Designing a minibinder against a NatK-like histidine kinase domain

The target comes from an Oscillibacter sp. protein containing a sensor histidine kinase NatK-like C-terminal domain, and the binder is a 65-residue minibinder.

Target sequence: MLSGNRVMDAVISLRMMEAKRSFIRFETKLVLPERIPLSDVIFASLVGNLLDNAVEACKKLPEEDREIQFEIRPWKQMLYIYCANSSDGAYQLGTRGVLLTTKQSSGHGIGVRRMREIVEQTGGTCQFEPEDKRFTVSIMIPLEENQA

Starting binder sequence: QLAELTPEQRRRFDEAMREFEEEGDEEARRAGEIYRTIAQHVGGDDFDLLFDDNMRVFARILAAR

This is the structural model for those sequences.
């Protein structure tokens, strides 16, 4: 199965069901540490939002082009979260690649700004890479850099 | 035991479980297991956060039929 965190696994499993119904190739690799500096609920909400955005973007494409790669793994003293999806390239961004939004105007769920806020609470980083055919989110959350 | 759900949250949970049972297919059964898992581990405002988000996903799954 997945991470071993029951709430997280439940949230991911539901999105995997939606991806399957939408003919999205979904590749995943999940290794969670025992403790993460976020509540299980906030972390599950973050992951759910990442996957919801990826699925929505894929559904704008022909079925044969729909792909999501989703990875969570520890690396050294950081937790790495990676989500990449096929994209139609229709972003609101400046010529320097700064992402404005793909979902904010009237949708539900967590937007880019909210995801940044959640990650920054941990001292981590959240990077978005919008490309013509691919959209990538890379998140790094420190695991052991708590202050004394 | 279930988390600290308000009476209204419990009614929403019970109604969702009934809807999953009425759909009767494997995906609805798995959705029911997912929601039971959530209700066992989260309550209060956290329940409302996860419940609404996950119900929207399930609605999209059904609409794709």
């Amino acid at each position: 199965m997945l991470s071993g965190n029951r709430v997280m696994d439940a949230v991911i499993s539901l999105r995997m069901m939606e991806a399957k119904r939408s003919f999205i190739r979904f590749e995943t690799k999940l290794v969670l540490p025992e403790r993460i500096p976020l509540s299980d609920v906030i972390f599950a909400s973050l992951v759910g939002n990442l996957l919801d955005n990826a699925v929505e973007a894929c559904k704008k494409l022909p079925e044969e082009d729909r792909e999501i790669q989703f990875e969570i793994r520890p690396w050294k003293q950081m937790l790495y979260i990676y989500c990449a999806n096929s994209s139609d390239g229709a972003y609101q961004l400046g010529t320097r690649g700064v992402l404005l939004t793909t979902k904010q105007s009237s949708g539900h769920g967590i937007g880019v700004r909210r995801m940044r806020e959640i990650v920054e609470q941990t001292g981590g980083t959240c990077q978005f890479e919008p490309e013509d055919k691919r959209f990538t989110v890379s998140i790094m959350i420190p695991l052991e850099e708590n202050q004394a | 035991q279930l988390a600290e759900l308000t009476p209204e949250q419990r009614r929403r949970f019970d109604e969702a479980m009934r809807e999953f049972e009425e759909e009767g297919d494997e995906e609805a059964r798995r959705a029911g297991e997912i929601y039971r898992t959530i209700a066992q581990h989260v309550g209060g405002d956290d329940f409302d956060l996860l419940f609404d988000d996950n119900m929207r996903v399930f609605a999209r799954i059904l609409a794709a039929r």

The site is mostly helical, running along target residues Arg6 to Ser22 and across to Val41 and Asp52. The binder faces it with its second and third helices. Every structure and binding outcome here is a computational prediction, not a measurement. Each mutant carries substitutions in the binder and is compared with the incumbent, the best design so far.

Q: What happens on changing isoleucine 34 to leucine, aspartate 46 to glutamate and asparagine 54 to phenylalanine? Ile34 touches target Ala10 and Leu14, Asp46 touches Val41, and Asn54 meets Leu14 while hydrogen bonding to Arg15.

A: The modelled interface improves greatly, and this mutant becomes the incumbent. Leu34 contacts target Ala10 and Ser13, Glu46 stays on Val41, and Phe54 lies against Leu14. Binder Asp53 gains a salt bridge to target Arg15. Better hydrophobic cover of Leu14 may help, though this mutant alone cannot assign credit.

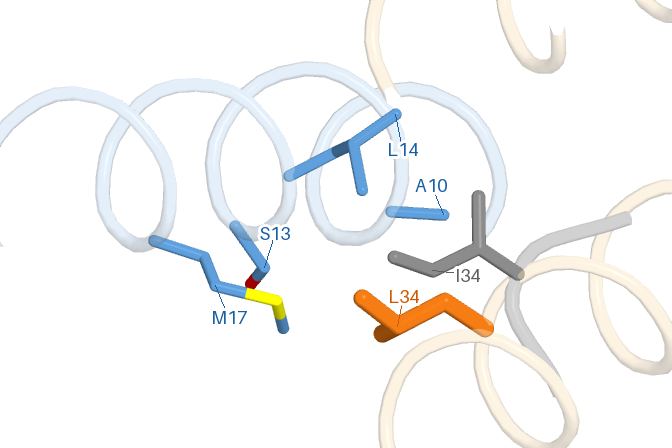
Isoleucine 34 to leucine, with the old side chain gray, the new one orange, and target Ala10, Ser13, Leu14 and Met17 blue. Dashes in these pictures mark polar contacts in a single prediction; the text counts only contacts that most of the models share.

Q: What if the only substitution is phenylalanine 54 to asparagine, at the contact with target Leu14?

A: Predicted binding is greatly reduced. Asn54 still touches Leu14 and recovers its hydrogen bond to target Arg15, but binder Asp53 loses its salt bridge. The ring apparently offers more than the hydrogen bond, so Phe54 stays.

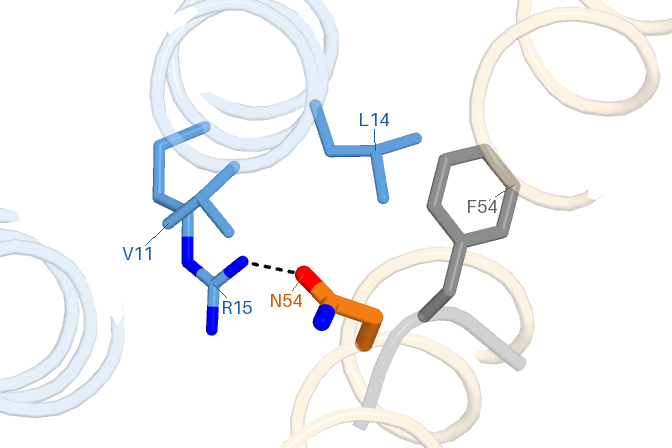
Phenylalanine 54 to asparagine, near target Val11, Leu14 and Arg15.

Q: How about leucine 34 to asparagine, valine 42 to asparagine, isoleucine 61 to arginine and alanine 64 to tryptophan? Leu34 contacts target Ala10 and Ser13, Val42 grazes Val7, Ile61 covers Leu14, Met17 and Glu18, and Ala64 meets Arg21.

A: This mutant is predicted to bind far worse, and it has no reliable placement on the target. Putting polar side chains at the hydrophobic contacts of positions 34 and 61 is a plausible cause.

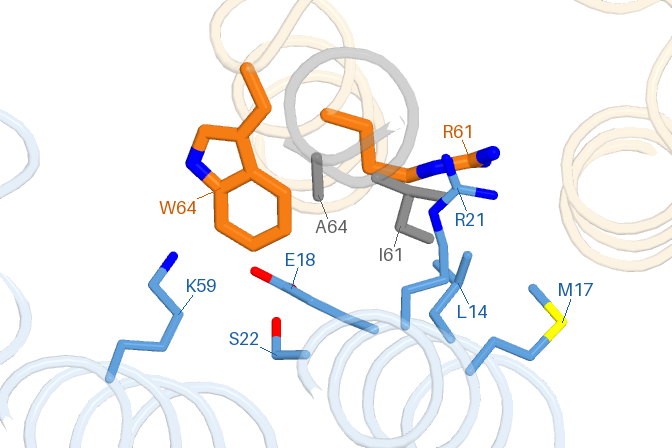
Isoleucine 61 to arginine and alanine 64 to tryptophan, near target Leu14, Met17, Glu18 and Arg21.

Q: What follows from leucine 34 to isoleucine, aspartate 53 to glutamate, isoleucine 61 to arginine and arginine 65 to glutamine? Leu34 and Ile61 sit as before, Asp53 pairs with target Arg15, and Arg65 lies against the like-charged target Arg21.

A: Predicted affinity decreases sharply, again without a trustworthy binding position. Arg61 is common to this mutant and the previous one, which casts suspicion on a charge beside target Leu14 and Met17 without proving it responsible.

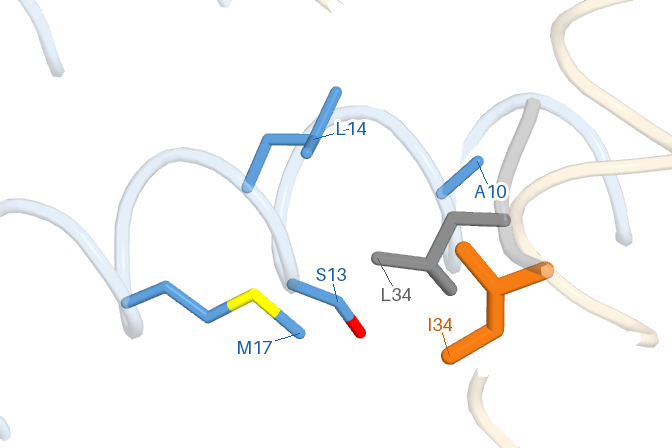
Leucine 34 to isoleucine, near target Ala10, Ser13, Leu14 and Met17.

Q: What is the effect of glutamate 27 to aspartate, leucine 34 to aspartate, leucine 50 to methionine and valine 57 to glycine? Glu27 touches target Met17 and pairs with Arg21, Leu34 meets Ala10 and Ser13, Leu50 meets Val41, and Val57 meets Leu14.

A: The modelled interface deteriorates badly. Asp27 keeps the salt bridge, Asp34 hydrogen bonds to target Ser13, Met50 also reaches Ala44, and Gly57 hardly reaches Leu14. The new contacts probably cannot repay the hydrophobic surface given up at positions 34 and 57.

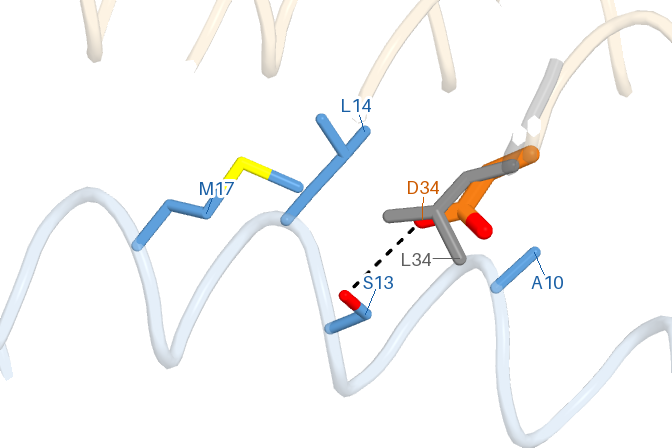
Leucine 34 to aspartate, near target Ala10, Ser13, Leu14 and Met17.

Q: Suppose we change phenylalanine 58 to lysine, arginine 60 to phenylalanine and arginine 65 to phenylalanine? Phe58 only brushes target Leu14, Arg60 forms salt bridges with Glu18 and Asp52, and Arg65 touches Arg21.

A: Predicted binding is much reduced, and the complex cannot be modelled with confidence. Phenylalanine cannot pair with the target's acidic residues, and Lys58 may also disturb the binder's own packing.

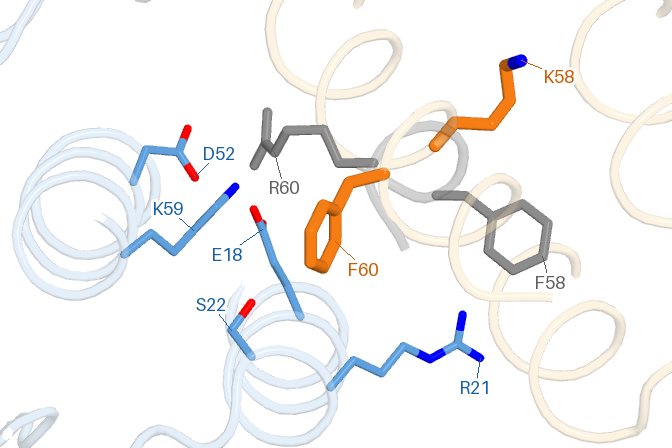
Arginine 60 to phenylalanine and phenylalanine 58 to lysine, near target Glu18, Arg21, Asp52 and Lys59.

Q: What comes of glutamate 27 to aspartate, arginine 30 to glutamate, threonine 37 to isoleucine and leucine 49 to valine? Glu27 meets target Met17 and Arg21, Arg30 touches Met17, Thr37 touches Arg6, and Leu49 skims Val41.

A: Predicted affinity increases, making this the incumbent. Asp27 keeps its salt bridge and also rests against target Arg21, Glu30 and Ile37 retain their partners, and Val49 settles onto Val41. Closer packing and more negative charge toward Arg21 could both contribute, but no substitution is tested alone.

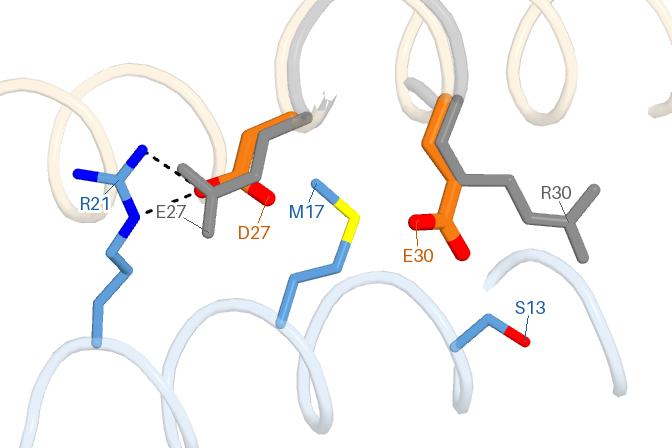
Glutamate 27 to aspartate and arginine 30 to glutamate, near target Ser13, Met17 and Arg21.

Q: Where do aspartate 27 to glutamine, glutamate 46 to leucine and arginine 60 to glutamine lead? Asp27 pairs with target Arg21, Glu46 touches Val41, and Arg60 pairs with Glu18 and Asp52.

A: The mutant is predicted to bind much worse. Gln27 hydrogen bonds to target Arg21, Leu46 touches Asp40 and Val41, and Gln60 still meets Glu18. Neutral amides cannot make salt bridges, and losing those likely explains much of the decline.

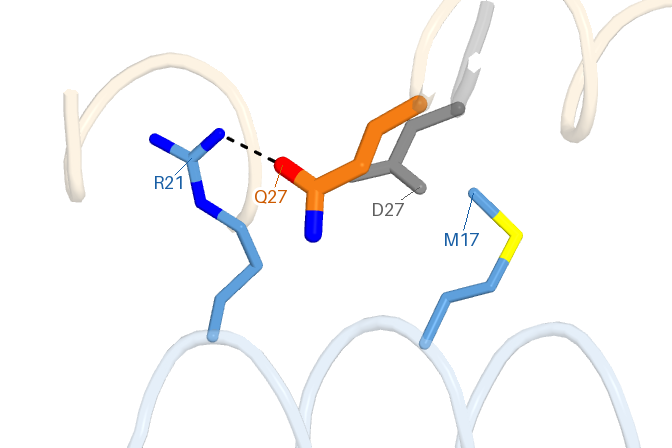
Aspartate 27 to glutamine, near target Met17 and Arg21.

Q: And glutamate 30 to isoleucine, leucine 34 to phenylalanine and arginine 60 to glutamine? Glu30 touches target Met17, Leu34 now spans Ala10, Ser13 and Leu14, and Arg60 holds its acidic partners.

A: There is a large decrease in predicted affinity. Ile30 keeps target Met17, but Phe34 loses Leu14 and Gln60 again lacks the salt bridges. Either loss could be responsible.

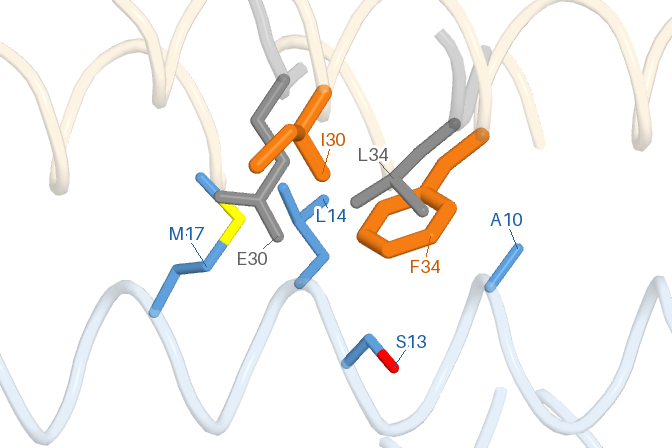
Leucine 34 to phenylalanine and glutamate 30 to isoleucine, near target Ala10, Ser13, Leu14 and Met17.

Q: What does histidine 41 to threonine do by itself? Binder His41 lies against target Arg6 and Val7.

A: Predicted binding is reduced. Thr41 reaches only target Val7, and binder Val42 loses its own contact there. Binder Gln40 gains a hydrogen bond to Arg6, but this seems not to replace the broader cover of the histidine ring.

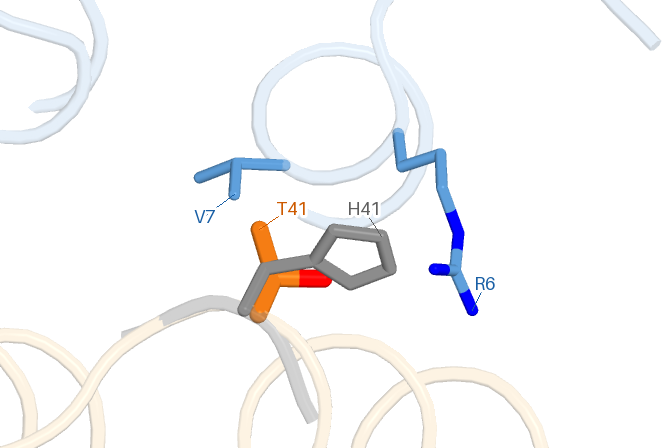
Histidine 41 to threonine, near target Arg6 and Val7.

Q: How does the binder respond to glutamate 46 to valine, arginine 60 to tyrosine and isoleucine 61 to lysine? Glu46 touches target Val41, Arg60 pairs with Glu18 and Asp52, and Ile61 contacts Leu14, Met17, Glu18 and Arg21.

A: The modelled interface deteriorates severely, leaving no dependable bound arrangement. The likely trouble is that charge is removed from the target's acidic pair and added beside its hydrophobic patch.

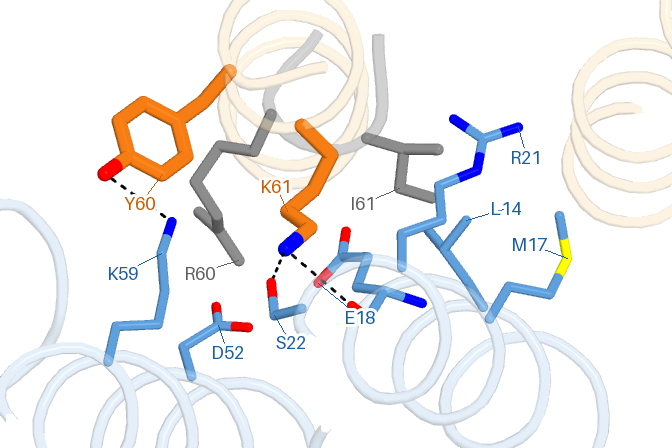
Isoleucine 61 to lysine and arginine 60 to tyrosine, near target Leu14, Met17, Glu18 and Asp52.

Q: What about glutamate 30 to arginine, glutamate 46 to aspartate, valine 49 to leucine and phenylalanine 54 to asparagine, all starting residues? Glu30 touches target Met17, Glu46 and Val49 touch Val41, and Phe54 covers Leu14.

A: Predicted affinity decreases steeply. Arg30 and Asp46 keep their partners, while Leu49 leaves target Val41. Asn54 again hydrogen bonds to Arg15 as binder Asp53 loses its salt bridge. Given its earlier effect alone, Asn54 is probably a major cause.

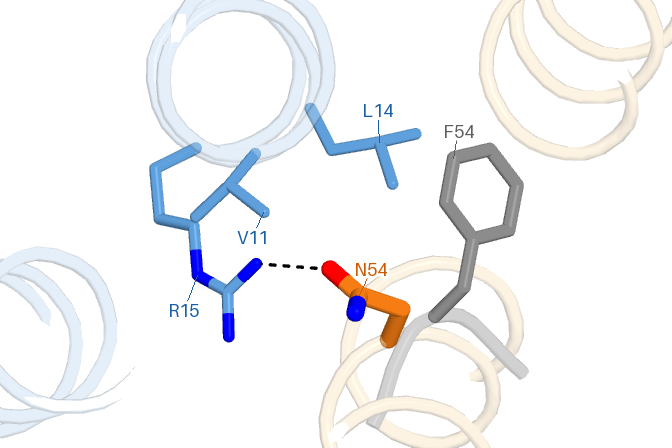
Phenylalanine 54 to asparagine, beside target Val11, Leu14 and Arg15.

Q: How does valine 57 to methionine fare alone? Val57 contacts target Leu14 and Arg15.

A: It is predicted to bind far worse. Met57 keeps both contacts and adds target Glu18, so the contacts do not explain the result. A long, flexible side chain may simply fit this space poorly.

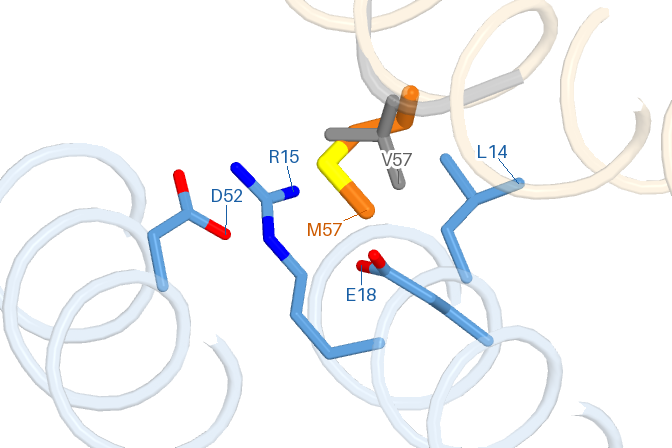
Valine 57 to methionine, near target Leu14, Arg15, Glu18 and Asp52.

Q: What results from glutamate 46 to arginine, arginine 56 to lysine, valine 57 to lysine and alanine 64 to arginine? Glu46 touches target Val41, Arg56 has no consistent partner, Val57 meets Leu14 and Arg15, and Ala64 grazes Arg21 and Ser22.

A: Predicted binding is strongly reduced. Arg46 pairs with target Asp40, while Lys56 and Arg64 make little or no contact. Lys57 pairs with Glu18 and Asp52 but sits near the positive Arg15, and binder Arg60 loses its bridge to Asp52. Lys57 may be competing with Arg60 for the same partners.

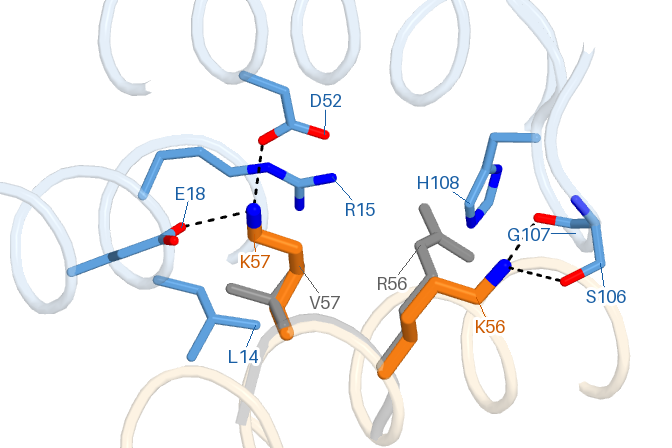
Valine 57 to lysine and arginine 56 to lysine, near target Leu14, Arg15, Glu18, Asp52 and His108.

Q: What happens with just phenylalanine 54 to leucine, opposite target Leu14?

A: Predicted affinity decreases, though less drastically than with asparagine. Leu54 still contacts Leu14. The order of phenylalanine, leucine, then asparagine suggests that this position rewards both hydrophobicity and a broad surface.

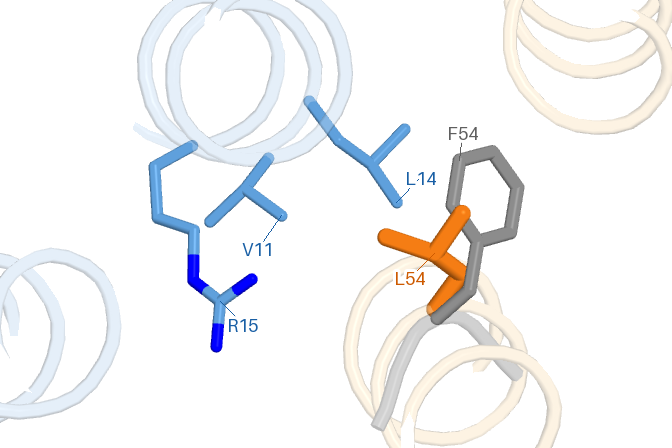
Phenylalanine 54 to leucine, near target Val11, Leu14 and Arg15.

Q: What about glutamate 30 to tyrosine, glutamate 46 to tryptophan and aspartate 53 to tyrosine? Glu30 touches target Met17, Glu46 touches Val41, and Asp53 pairs with Arg15.

A: The mutant is predicted to bind much worse, and its position on the target is uncertain. Bulky rings may crowd the interface, and Tyr53 cannot form the salt bridge.

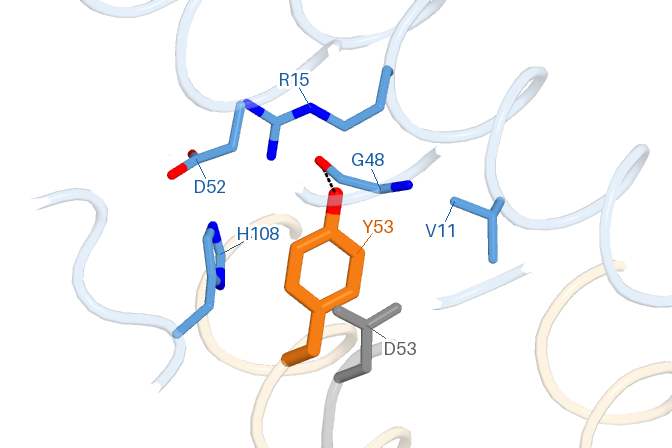
Aspartate 53 to tyrosine, near target Val11, Arg15, Asp52 and His108.

Q: What is the effect of tyrosine 35 to leucine alone? Tyr35, in the binder's second helix, makes no consistent contact with the target.

A: The modelled interface improves, and this mutant takes over as incumbent. Leu35 has no steady partner either, and binder Asp25 and Arg65 lose contacts with target Arg21. The contacts do not account for the gain, which may come from packing within the binder.

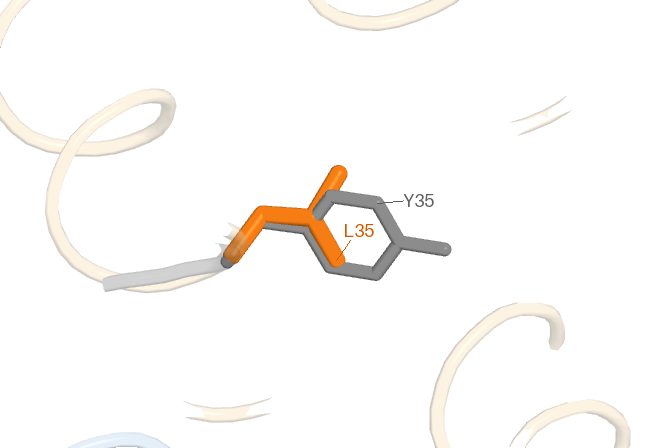
Tyrosine 35 to leucine, with no target residue close enough to be drawn.

Q: What follows from leucine 34 to isoleucine, isoleucine 37 to arginine, aspartate 53 to glutamate and arginine 56 to lysine? Leu34 spans target Ala10, Ser13 and Leu14, Ile37 touches Arg6, Asp53 pairs with Arg15, and Arg56 brushes His108.

A: Predicted binding is greatly reduced. Ile34 keeps the same partners, but Arg37 only grazes the target, Glu53 loses the salt bridge, and Lys56 has no steady contact. Binder Ile61 also slips off target Leu14. Together these suggest a looser fit, even though most of the substitutions are chemically conservative.

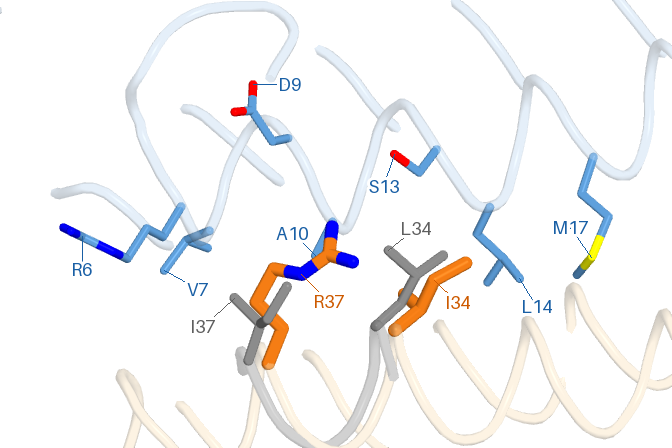
Leucine 34 to isoleucine and isoleucine 37 to arginine, near target Arg6, Ala10, Ser13 and Leu14.

Q: And glutamate 46 to serine, aspartate 53 to asparagine and valine 57 to glycine? Glu46 touches target Val41, Asp53 pairs with Arg15, and Val57 meets Leu14.

A: The modelled interface deteriorates. Ser46 stays on target Val41, Asn53 keeps only a hydrogen bond to Arg15, and Gly57 scarcely reaches Leu14. Weaker charge pairing and thinner packing are likely reasons, and glycine also tends to destabilize helices.

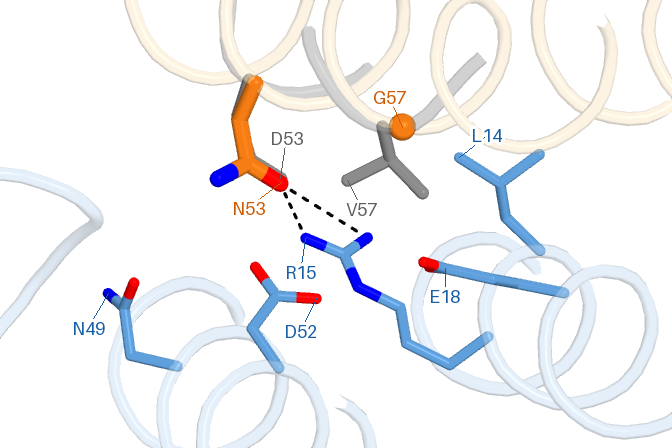
Aspartate 53 to asparagine and valine 57 to glycine, near target Leu14, Arg15, Glu18 and Asp52.

The best design overall is the tyrosine 35 to leucine mutant, which also carries forward Asp27, Glu30, Leu34, Ile37, Glu46, Val49 and Phe54. It is predicted to bind far better than the starting design, with a confidently modelled interface.

Final binder sequence: QLAELTPEQRRRFDEAMREFEEEGDEDAREAGELLRIIAQHVGGDEFDVLFDDFMRVFARILAAR

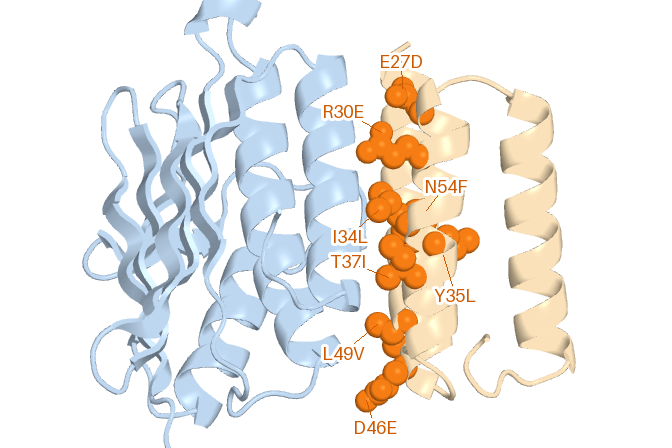
The final complex, with the target pale blue, the binder pale orange, and side chains that differ from the start as orange spheres.

The predictions favor a hydrophobic center around target Leu14, formed by binder Leu34, Phe54, Val57 and Ile61. Single substitutions support a large aromatic ring at position 54 and compact valine over methionine at 57. Toward the edges, the favored design places binder Ile37 and His41 against target Arg6, Ile38 against Ala10, and Glu46, Val49 and Leu50 against Val41. Histidine is preferred to threonine at 41, and leucine to tyrosine at 35, away from the interface.

The predictions also favor complementary charges around that center: binder Asp27 for target Arg21, Asp53 for Arg15, and Arg60 for Glu18 and Asp52. That evidence comes from combined substitutions, so each pair's share is uncertain. They argue against polar or charged residues at binder positions 34, 54, 57 and 61, against glycine at 57, and against giving up salt bridges or hydrophobic packing for a new hydrogen bond.